# Swapping residues in a nanobody against a multiubiquitin domain-containing protein

The target was a multiubiquitin domain-containing protein from Aetokthonos hydrillicola, possibly a single domain of it: MINRELPTDKADNFTEAIREEILDEIADLEEYARQGKQPPLCRGYRIRINGERYVVHTPFPTGREILQIANLNPPENYTLRLKATGQQPRKVELNEKVDLRHPGIEKFKALPRDQQEG

The starting nanobody, numbered sequentially along its chain, was: EVQLVESGGGLVQPGGSLRLSCAASGSLSSRIPKAWYRQAPGKGRELVAGITTGGRTFYADSVKGRFTISRDNAKNTLYLQMNSLRPEDTAVYYCAFIEIINMNLEADTYWGQGTLVTVSS

Here is the predicted structure of the unmutated complex.
Amino acid sequence: MINRELPTDKADNFTEAIREEILDEIADLEEYARQGKQPPLCRGYRIRINGERYVVHTPFPTGREILQIANLNPPENYTLRLKATGQQPRKVELNEKVDLRHPGIEKFKALPRDQQEG
Amino acid sequence: EVQLVESGGGLVQPGGSLRLSCAASGSLSSRIPKAWYRQAPGKGRELVAGITTGGRTFYADSVKGRFTISRDNAKNTLYLQMNSLRPEDTAVYYCAFIEIINMNLEADTYWGQGTLVTVSS
Repeated sequence: MINRELPTDKADNFTEAIREEILDEIADLEEYARQGKQPPLCRGYRIRINGERYVVHTPFPTGREILQIANLNPPENYTLRLKATGQQPRKVELNEKVDLRHPGIEKFKALPRDQQEG
Repeated sequence: EVQLVESGGGLVQPGGSLRLSCAASGSLSSRIPKAWYRQAPGKGRELVAGITTGGRTFYADSVKGRFTISRDNAKNTLYLQMNSLRPEDTAVYYCAFIEIINMNLEADTYWGQGTLVTVSS
């Protein structure tokens, strides 16, 4: 049986603790991908970009925002690729919103843009 | 398909003890809040005990000091140890696995079928 409402019948200590934990948790995307599980709704998401870890405070950053977090400025000078479990790396466009809760996100890689490509 | 299977209910005398179990089958995440609710005849369903993802526990005032909620995340199983049982604890007990889906605390709540606990002389 599935019910879309939280089953507690009032704002109580249990309900508030659930809210508090969601608001305080940082989900490690690589760890969720290793377990084959979808990240929960959290206040932040730990991602790996070029081997280093960063925390993103939205589940829907753009490719531009991801590059900026990694201090890769200006973002226009870089290409960004996303590696998901069982898939070849794919390009993430600068204006593309990425759903960080999508299962399987392992890491990002950013490379300087080829001058011949523009 | 997710199924919750409750067990451990029965008839017990006042002052006695029971241990309820609730095992989840299927692919439901173990990193979600879980709780026991109960419903006595003619009354609404009420929270008995809850355990958050982080392991914090909460109890209704009427059961504090007598009941203990616990879990085994590896087996995706929830427990309720009920000690010093009283006639007013008589109810159908339901386990709930609570998958929160947004920041407004809407949830996909999975319920067990219920197990009857009767406390009577």

Every structure and every gain, loss or lack of change described here was computed, not measured.

## Candidate 1: T53K and T109L

T53K in CDR2 and T109L in CDR3 were expected to leave affinity about the same. K53 kept the backbone hydrogen bond to target E21 and added a salt bridge to E25, while L109 added packing on target N3. Lost framework contacts with target P7 and T8 may have offset these gains. The starting design remained the current lead.

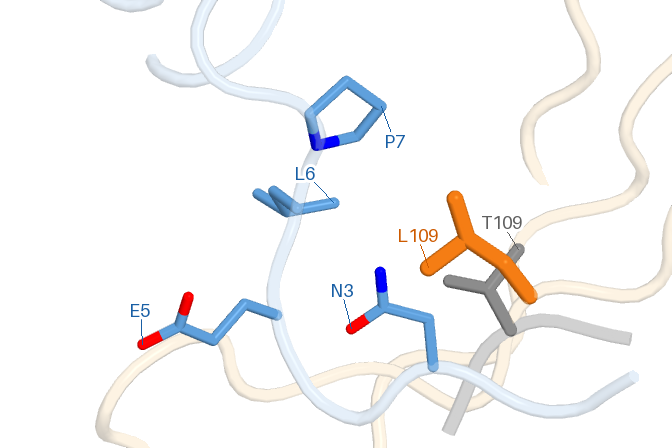
T109L beside target N3, E5, L6 and P7, with the old side chain gray, the new one orange and the target blue. These views use one predicted model apiece and draw its polar contacts as dashes; the text goes by what most predictions agree on, which may be fewer bonds.

## Candidate 2: T53S, G55R, L105W and A107K

These swaps brought no appreciable change in expected affinity and were not kept. In a shifted pose, W105 spread across the target helix at T15, I18 and R19, where leucine had packed only on R19. However, K107 lost the backbone bond to target R4, S53 lost its bond to target E21, and R55 found no steady partner.

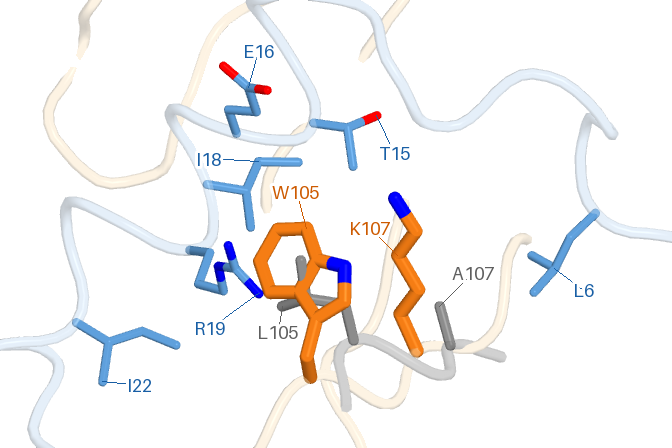
L105W and A107K near target T15, I18 and R19, with the old binder laid onto the new pose.

## Candidate 3: P33I, G54N, L105Y and D108T

This combination was expected to reduce affinity and was dropped. It replaced residues that had packed on target I18 and R19, hydrogen-bonded to E21 and formed a salt bridge with R4. The complex could not be modelled reliably, so the cause stayed unclear.

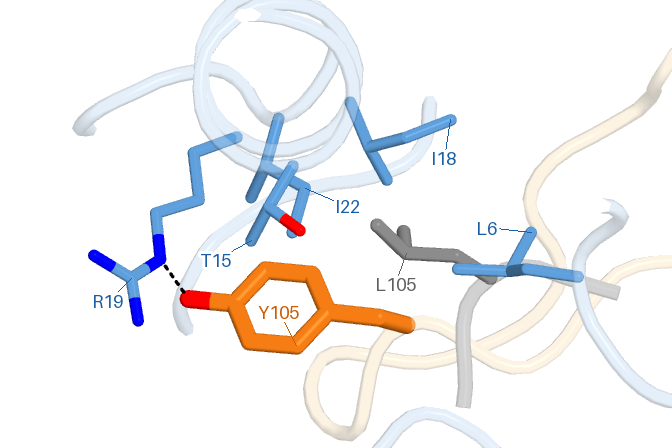
L105Y with target T15, I18, R19 and I22.

## Candidate 4: G54F and T109S

Expected affinity held level with G54F and T109S, leaving the current lead in place. The pose shifted, and F54 packed on target E21 while keeping its backbone bond. The smaller S109 gave up threonine's backbone bond to target N3 and its packing on P7.

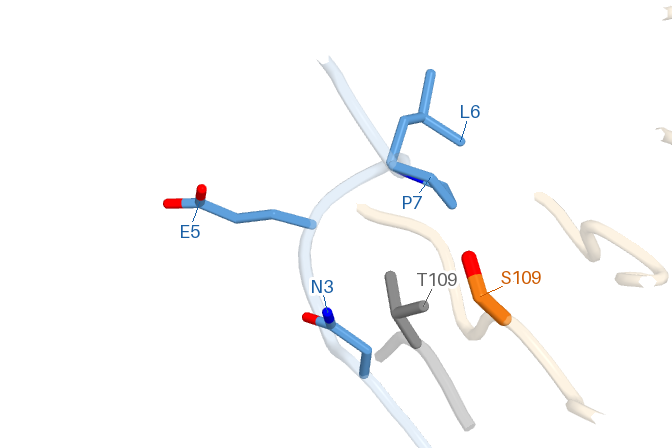
T109S beside target N3, E5, L6 and P7.

## Candidate 5: R31K, G54A, I98Q and L105G

This set was also expected to be roughly neutral and was not adopted. K31 lost arginine's contacts with target E25 and Y32, Q98 only grazed target F14, and G105 stopped packing on target R19. In the shifted pose, A54 packed on target E21 and binder N104 bonded to R19, perhaps compensating.

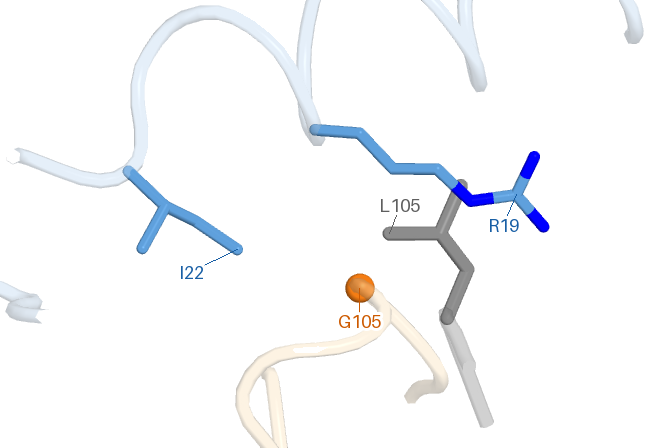
L105G near target R19 and I22, with the old binder laid onto the new pose.

## Candidate 6: F58N and M103W

F58N in CDR2 and M103W in CDR3 were expected to enhance affinity, and this candidate became the current lead. Methionine had packed on target I22 and L41. Tryptophan lay against I22, L23, D24 and R43, and its backbone bonded to target R19. N58 still touched target N13 and F14 but lost A17, while CDR1 gained contacts with target Q38, D99 and R101. The broad indole ring plausibly covered its loop patch better, though neither swap was tested alone.

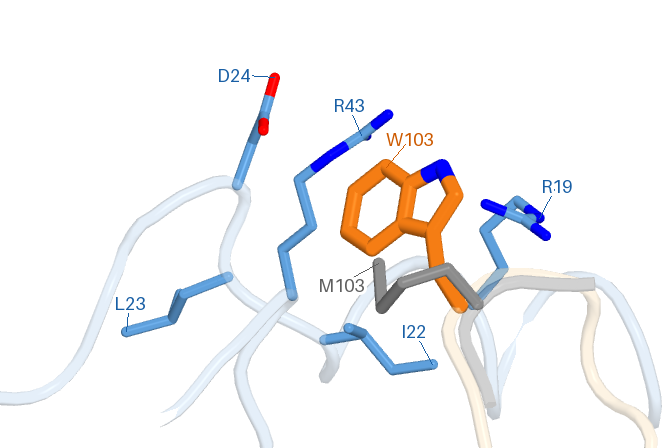
M103W among target R19, I22, L23, D24 and R43, with the old binder laid onto the new pose.

## Candidate 7: N58K and E99K

Introducing these lysines was expected to reduce affinity, so neither was kept. K58 regained packing on target A17, but reversing the charge at binder position 99 removed a salt bridge with target K97. That lost pairing seemed the likelier cause.

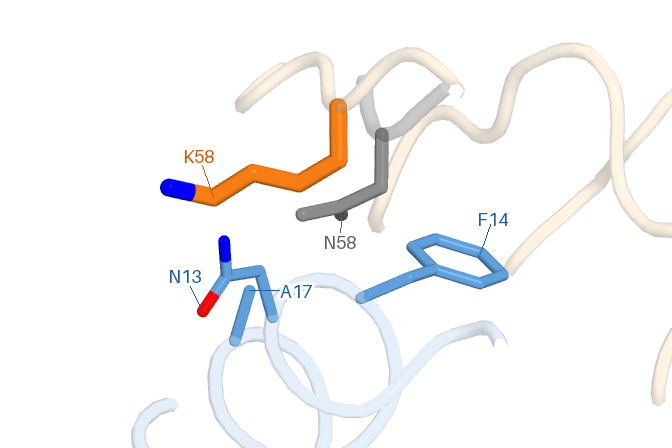
N58K beside target N13, F14 and A17.

## Candidate 8: T53S and I101L

An expected enhancement of affinity made T53S with I101L the current lead. S53 hydrogen-bonded to target R101, which threonine had only brushed. In CDR3, L101 kept the backbone bond to target T58 and added packing on F60. Both swaps removed a branch near the backbone, which may have let the side chains settle closer to their partners.

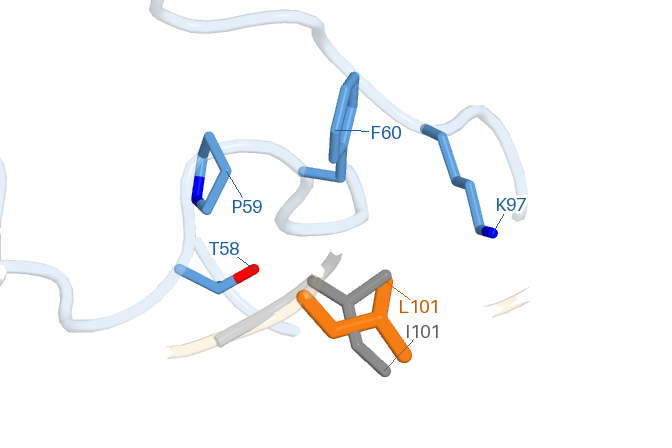
I101L with target T58, P59, F60 and K97.

## Candidate 9: R31Q and T109F

These swaps were expected to make little difference to affinity, and the current lead stood. Q31 lost arginine's hydrogen bond to target Q38 but still packed there and kept its backbone bond to target R101. F109 gained a backbone bond to target N3 and packing on E5, while binder Y37 came away from target P7.

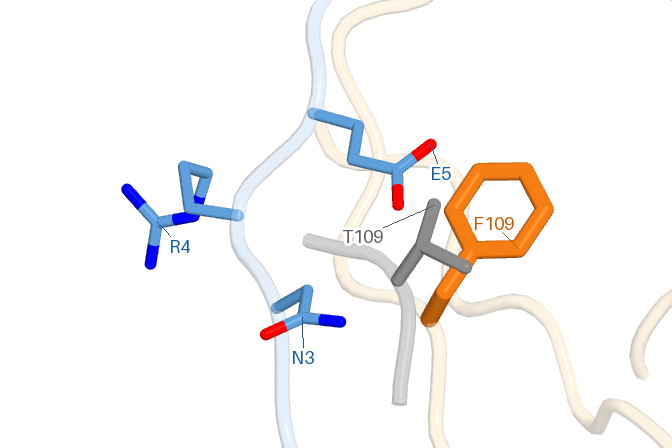
T109F beside target N3, R4 and E5.

## Candidate 10: P33V, S53E, G54P and L105A

A large reduction in affinity was expected for this set, which was discarded. No dependable pose emerged. Proline lacks a backbone NH, so P54 may have been unable to make glycine's bond to target E21, and E53 put a negative charge near that glutamate. The residues packing on target I18 and R19 changed too, preventing any single explanation.

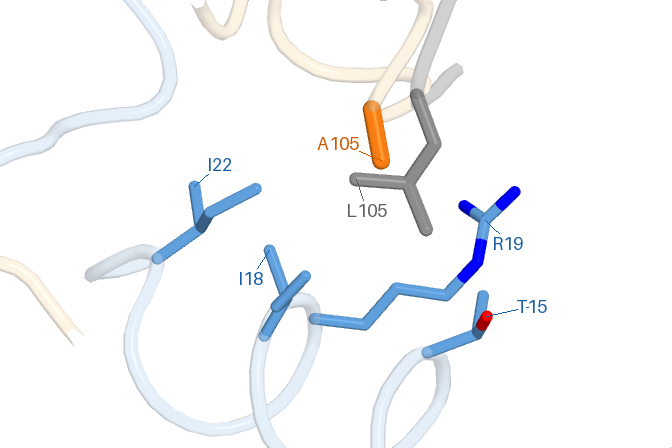
L105A with target T15, I18, R19 and I22.

## Candidate 11: T52Y, I100Y, A107D and T109D

These swaps were expected to reduce affinity sharply and were rejected. T52 had nestled against target F14, A17, I18 and E21, and I100 had also packed on I18. Tyrosines may have crowded that helix face, although the pose was too uncertain to show this or to reveal what the aspartates did.

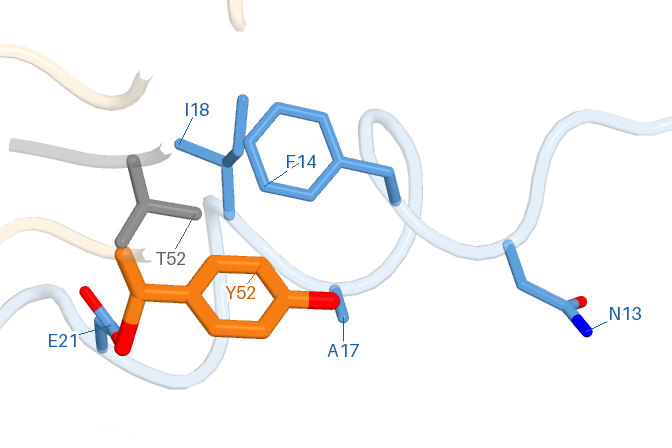
T52Y against target N13, F14, A17, I18 and E21.

## Candidate 12: S29G and T109F

Pairing S29G in CDR1 with T109F was expected to reduce affinity, so the current lead was retained. G29 lost serine's packing on target F60 and hydrogen bond to D99, and binder R31 lost its bond to target Q38. Unlike in candidate 9, F109 merely skimmed the target's N-terminal segment, leaving little to offset those losses.

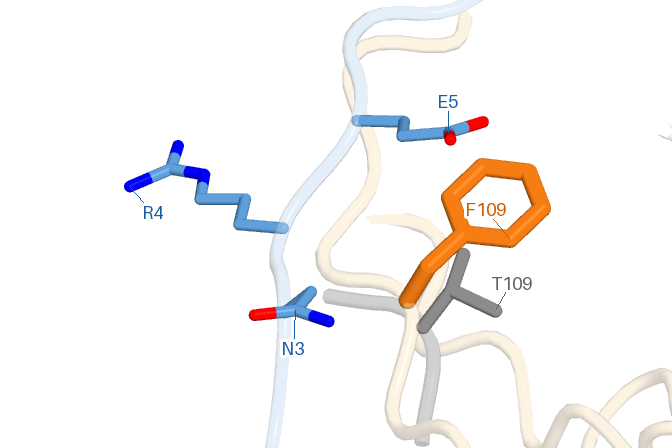
T109F near target N3, R4 and E5.

## Candidate 13: T52Y, I100V, L101I and W103P

Expected affinity fell steeply with these swaps, and none was carried forward. Tyrosine again replaced the compact T52, proline removed the ring that had covered target I22, L23, D24 and R43, and the residues on target I18 and F60 changed as well. Without a trustworthy pose, their effects could not be separated.

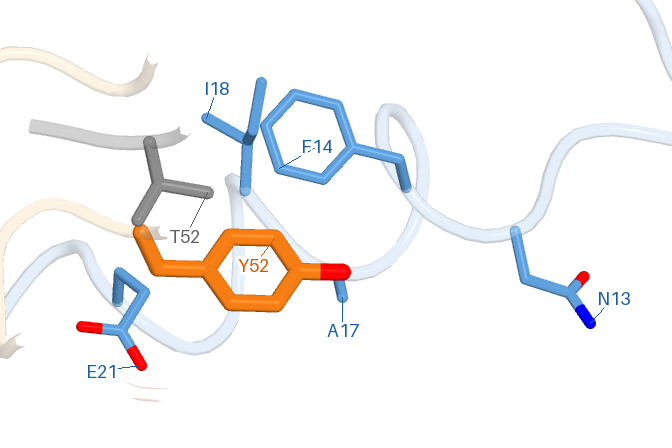
T52Y with target N13, F14, A17, I18 and E21.

## Candidate 14: S53Y and Y110R

S53Y with Y110R was expected to reduce affinity greatly and was set aside. Y53 packed on target P40 and R101 and made a backbone bond to E21, but lost serine's hydrogen bond to R101. In CDR3, R110 brought a positive charge close to target K97, which tyrosine had scarcely touched. Repulsion and the lost bond may both have contributed.

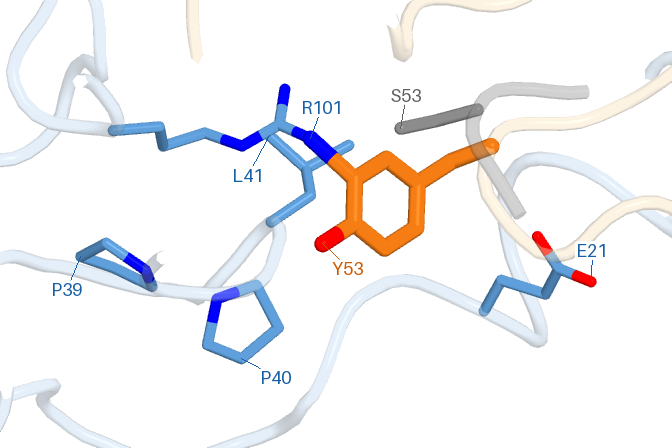
S53Y among target E21, P39, P40, L41 and R101.

## Candidate 15: G50E, S53H, L101I and D108N

This candidate was expected to reduce affinity and did not replace the current lead. H53 lost the bond to target R101, I101 left target T58 and F60, and uncharged N108 lost a salt bridge with target K97. E50 packed on target F14 and CDR1 found new partners as the pose shifted, apparently without making up the difference.

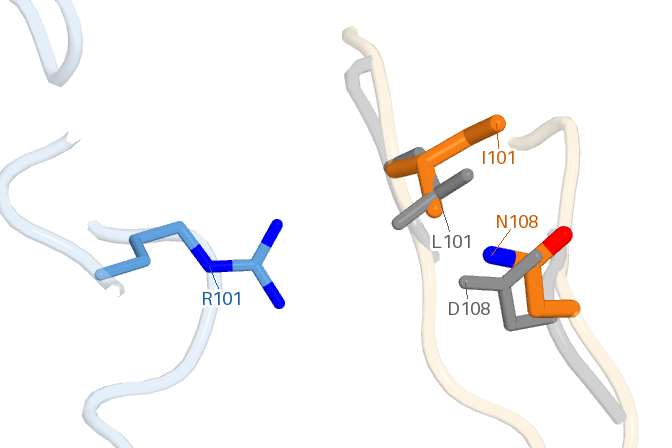
L101I and D108N with target R101, the old binder laid onto the new pose.

## Candidate 16: L28I, S29G, R31Q and R56H

Together these swaps were expected to enhance affinity, giving a new current lead. I28 and G29 hardly touched the target, but binder S27 gained a backbone bond to target K97, and binder S30 bonded to target D99. Q31 kept its hold on target Q38 and R101, while H56 traded a salt bridge with target E20 for a hydrogen bond to E21.

S29G had accompanied a loss in candidate 12, and R31Q a neutral result in candidate 9. Their value probably depended on context, with neighbouring serines here taking over the role of S29.

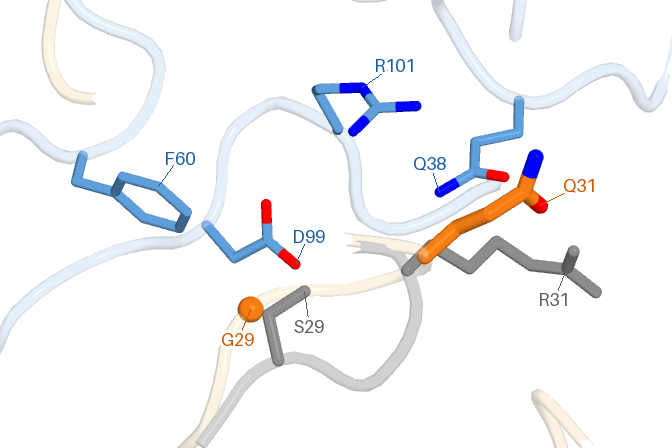
R31Q and S29G near target Q38, F60, D99 and R101.

## Candidate 17: N58V and E106M

No real change in affinity was expected from N58V and E106M, and they were not kept. V58 added packing on target N13, and M106 packed on target R4, which glutamate had only grazed. Binder S30, however, lost its backbone bond to target R101.

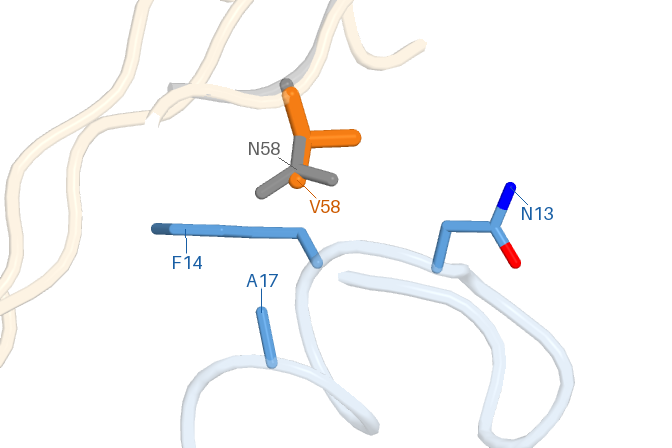
N58V beside target N13, F14 and A17.

## Candidate 18: S30A and S53K

Replacing these serines was expected to reduce affinity substantially, so both stayed. A30 lost its bonds to target D99 and R101. K53 kept the backbone bond to target E21 but lost L41 and R101, and binder S27 and Q31 also let go. Lysine at 53 had been tolerated in candidate 1, suggesting that the harm involved the CDR1 and CDR2 contacts formed since then.

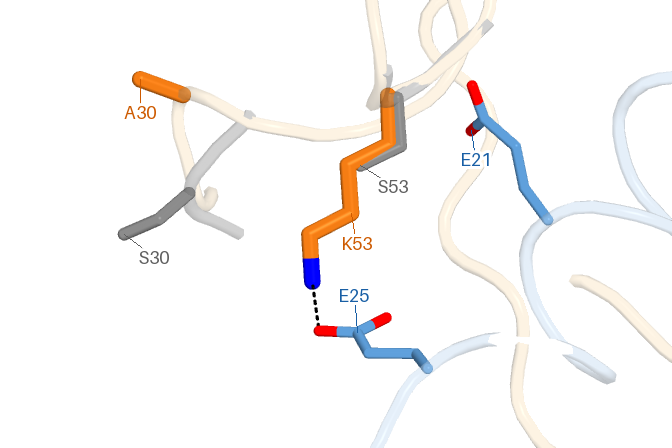
S53K and S30A with target E21 and E25, the old binder laid onto the new pose.

## Candidate 19: I32V, P33R, T52R and D108S

These swaps were expected to reduce affinity severely and were discarded. Long, charged arginines replaced the compact residues packing on target I18, and S108 could not keep the salt bridge with target R4. Crowding was plausible, but no credible pose was available to confirm it.

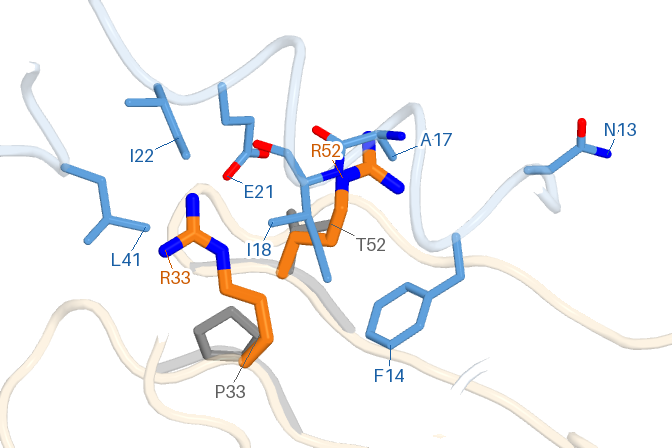
T52R and P33R near target F14, A17, I18 and E21, with the variant laid onto the earlier design's pose.

## The best design and what the predictions favor

Candidate 16 was the best overall, with a confidently modelled interface and far higher expected affinity than the start. It carried L28I, S29G, R31Q, T53S, R56H, F58N, I101L and M103W.

Its sequence was: EVQLVESGGGLVQPGGSLRLSCAASGSIGSQIPKAWYRQAPGKGRELVAGITSGGHTNYADSVKGRFTISRDNAKNTLYLQMNSLRPEDTAVYYCAFIEILNWNLEADTYWGQGTLVTVSS

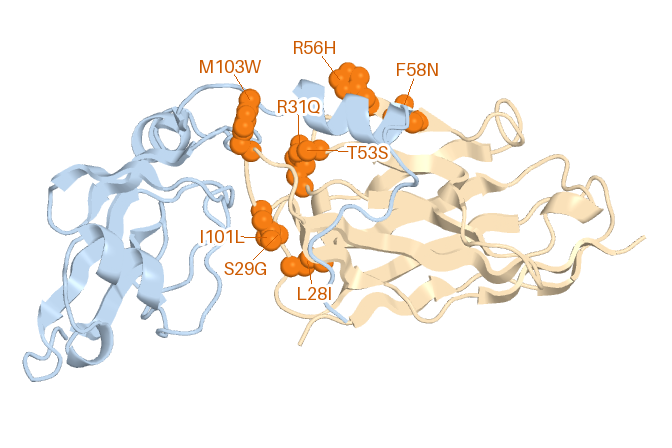
The whole final complex, with the target pale blue, the binder pale orange and the side chains that differ from the start as orange spheres.

The predictions favored compact residues against the target helix: binder P33 and I100 on I18, T52 across F14, A17, I18 and E21, and A35, L47 and I98 on F14. Target E21 drew hydrogen bonds from CDR2. The target's loops suited a broad aromatic at binder 103, over I22 to D24 and R43, and leucine at binder 101, whose backbone bonded to T58.

Small hydroxyl side chains were favored at binder 30 and 53, facing target D99 and R101, and acidic ones at binder 99 and 108, facing target K97 and R4. Binder positions 58 and 109 appeared more permissive.

The changes to avoid, all inferred from combined swaps, were bulky residues at binder 52, replacement of binder P33, proline at binder 54 or 103, positive charge near target K97, and loss of the serine hydrogen bonds to target D99 and R101.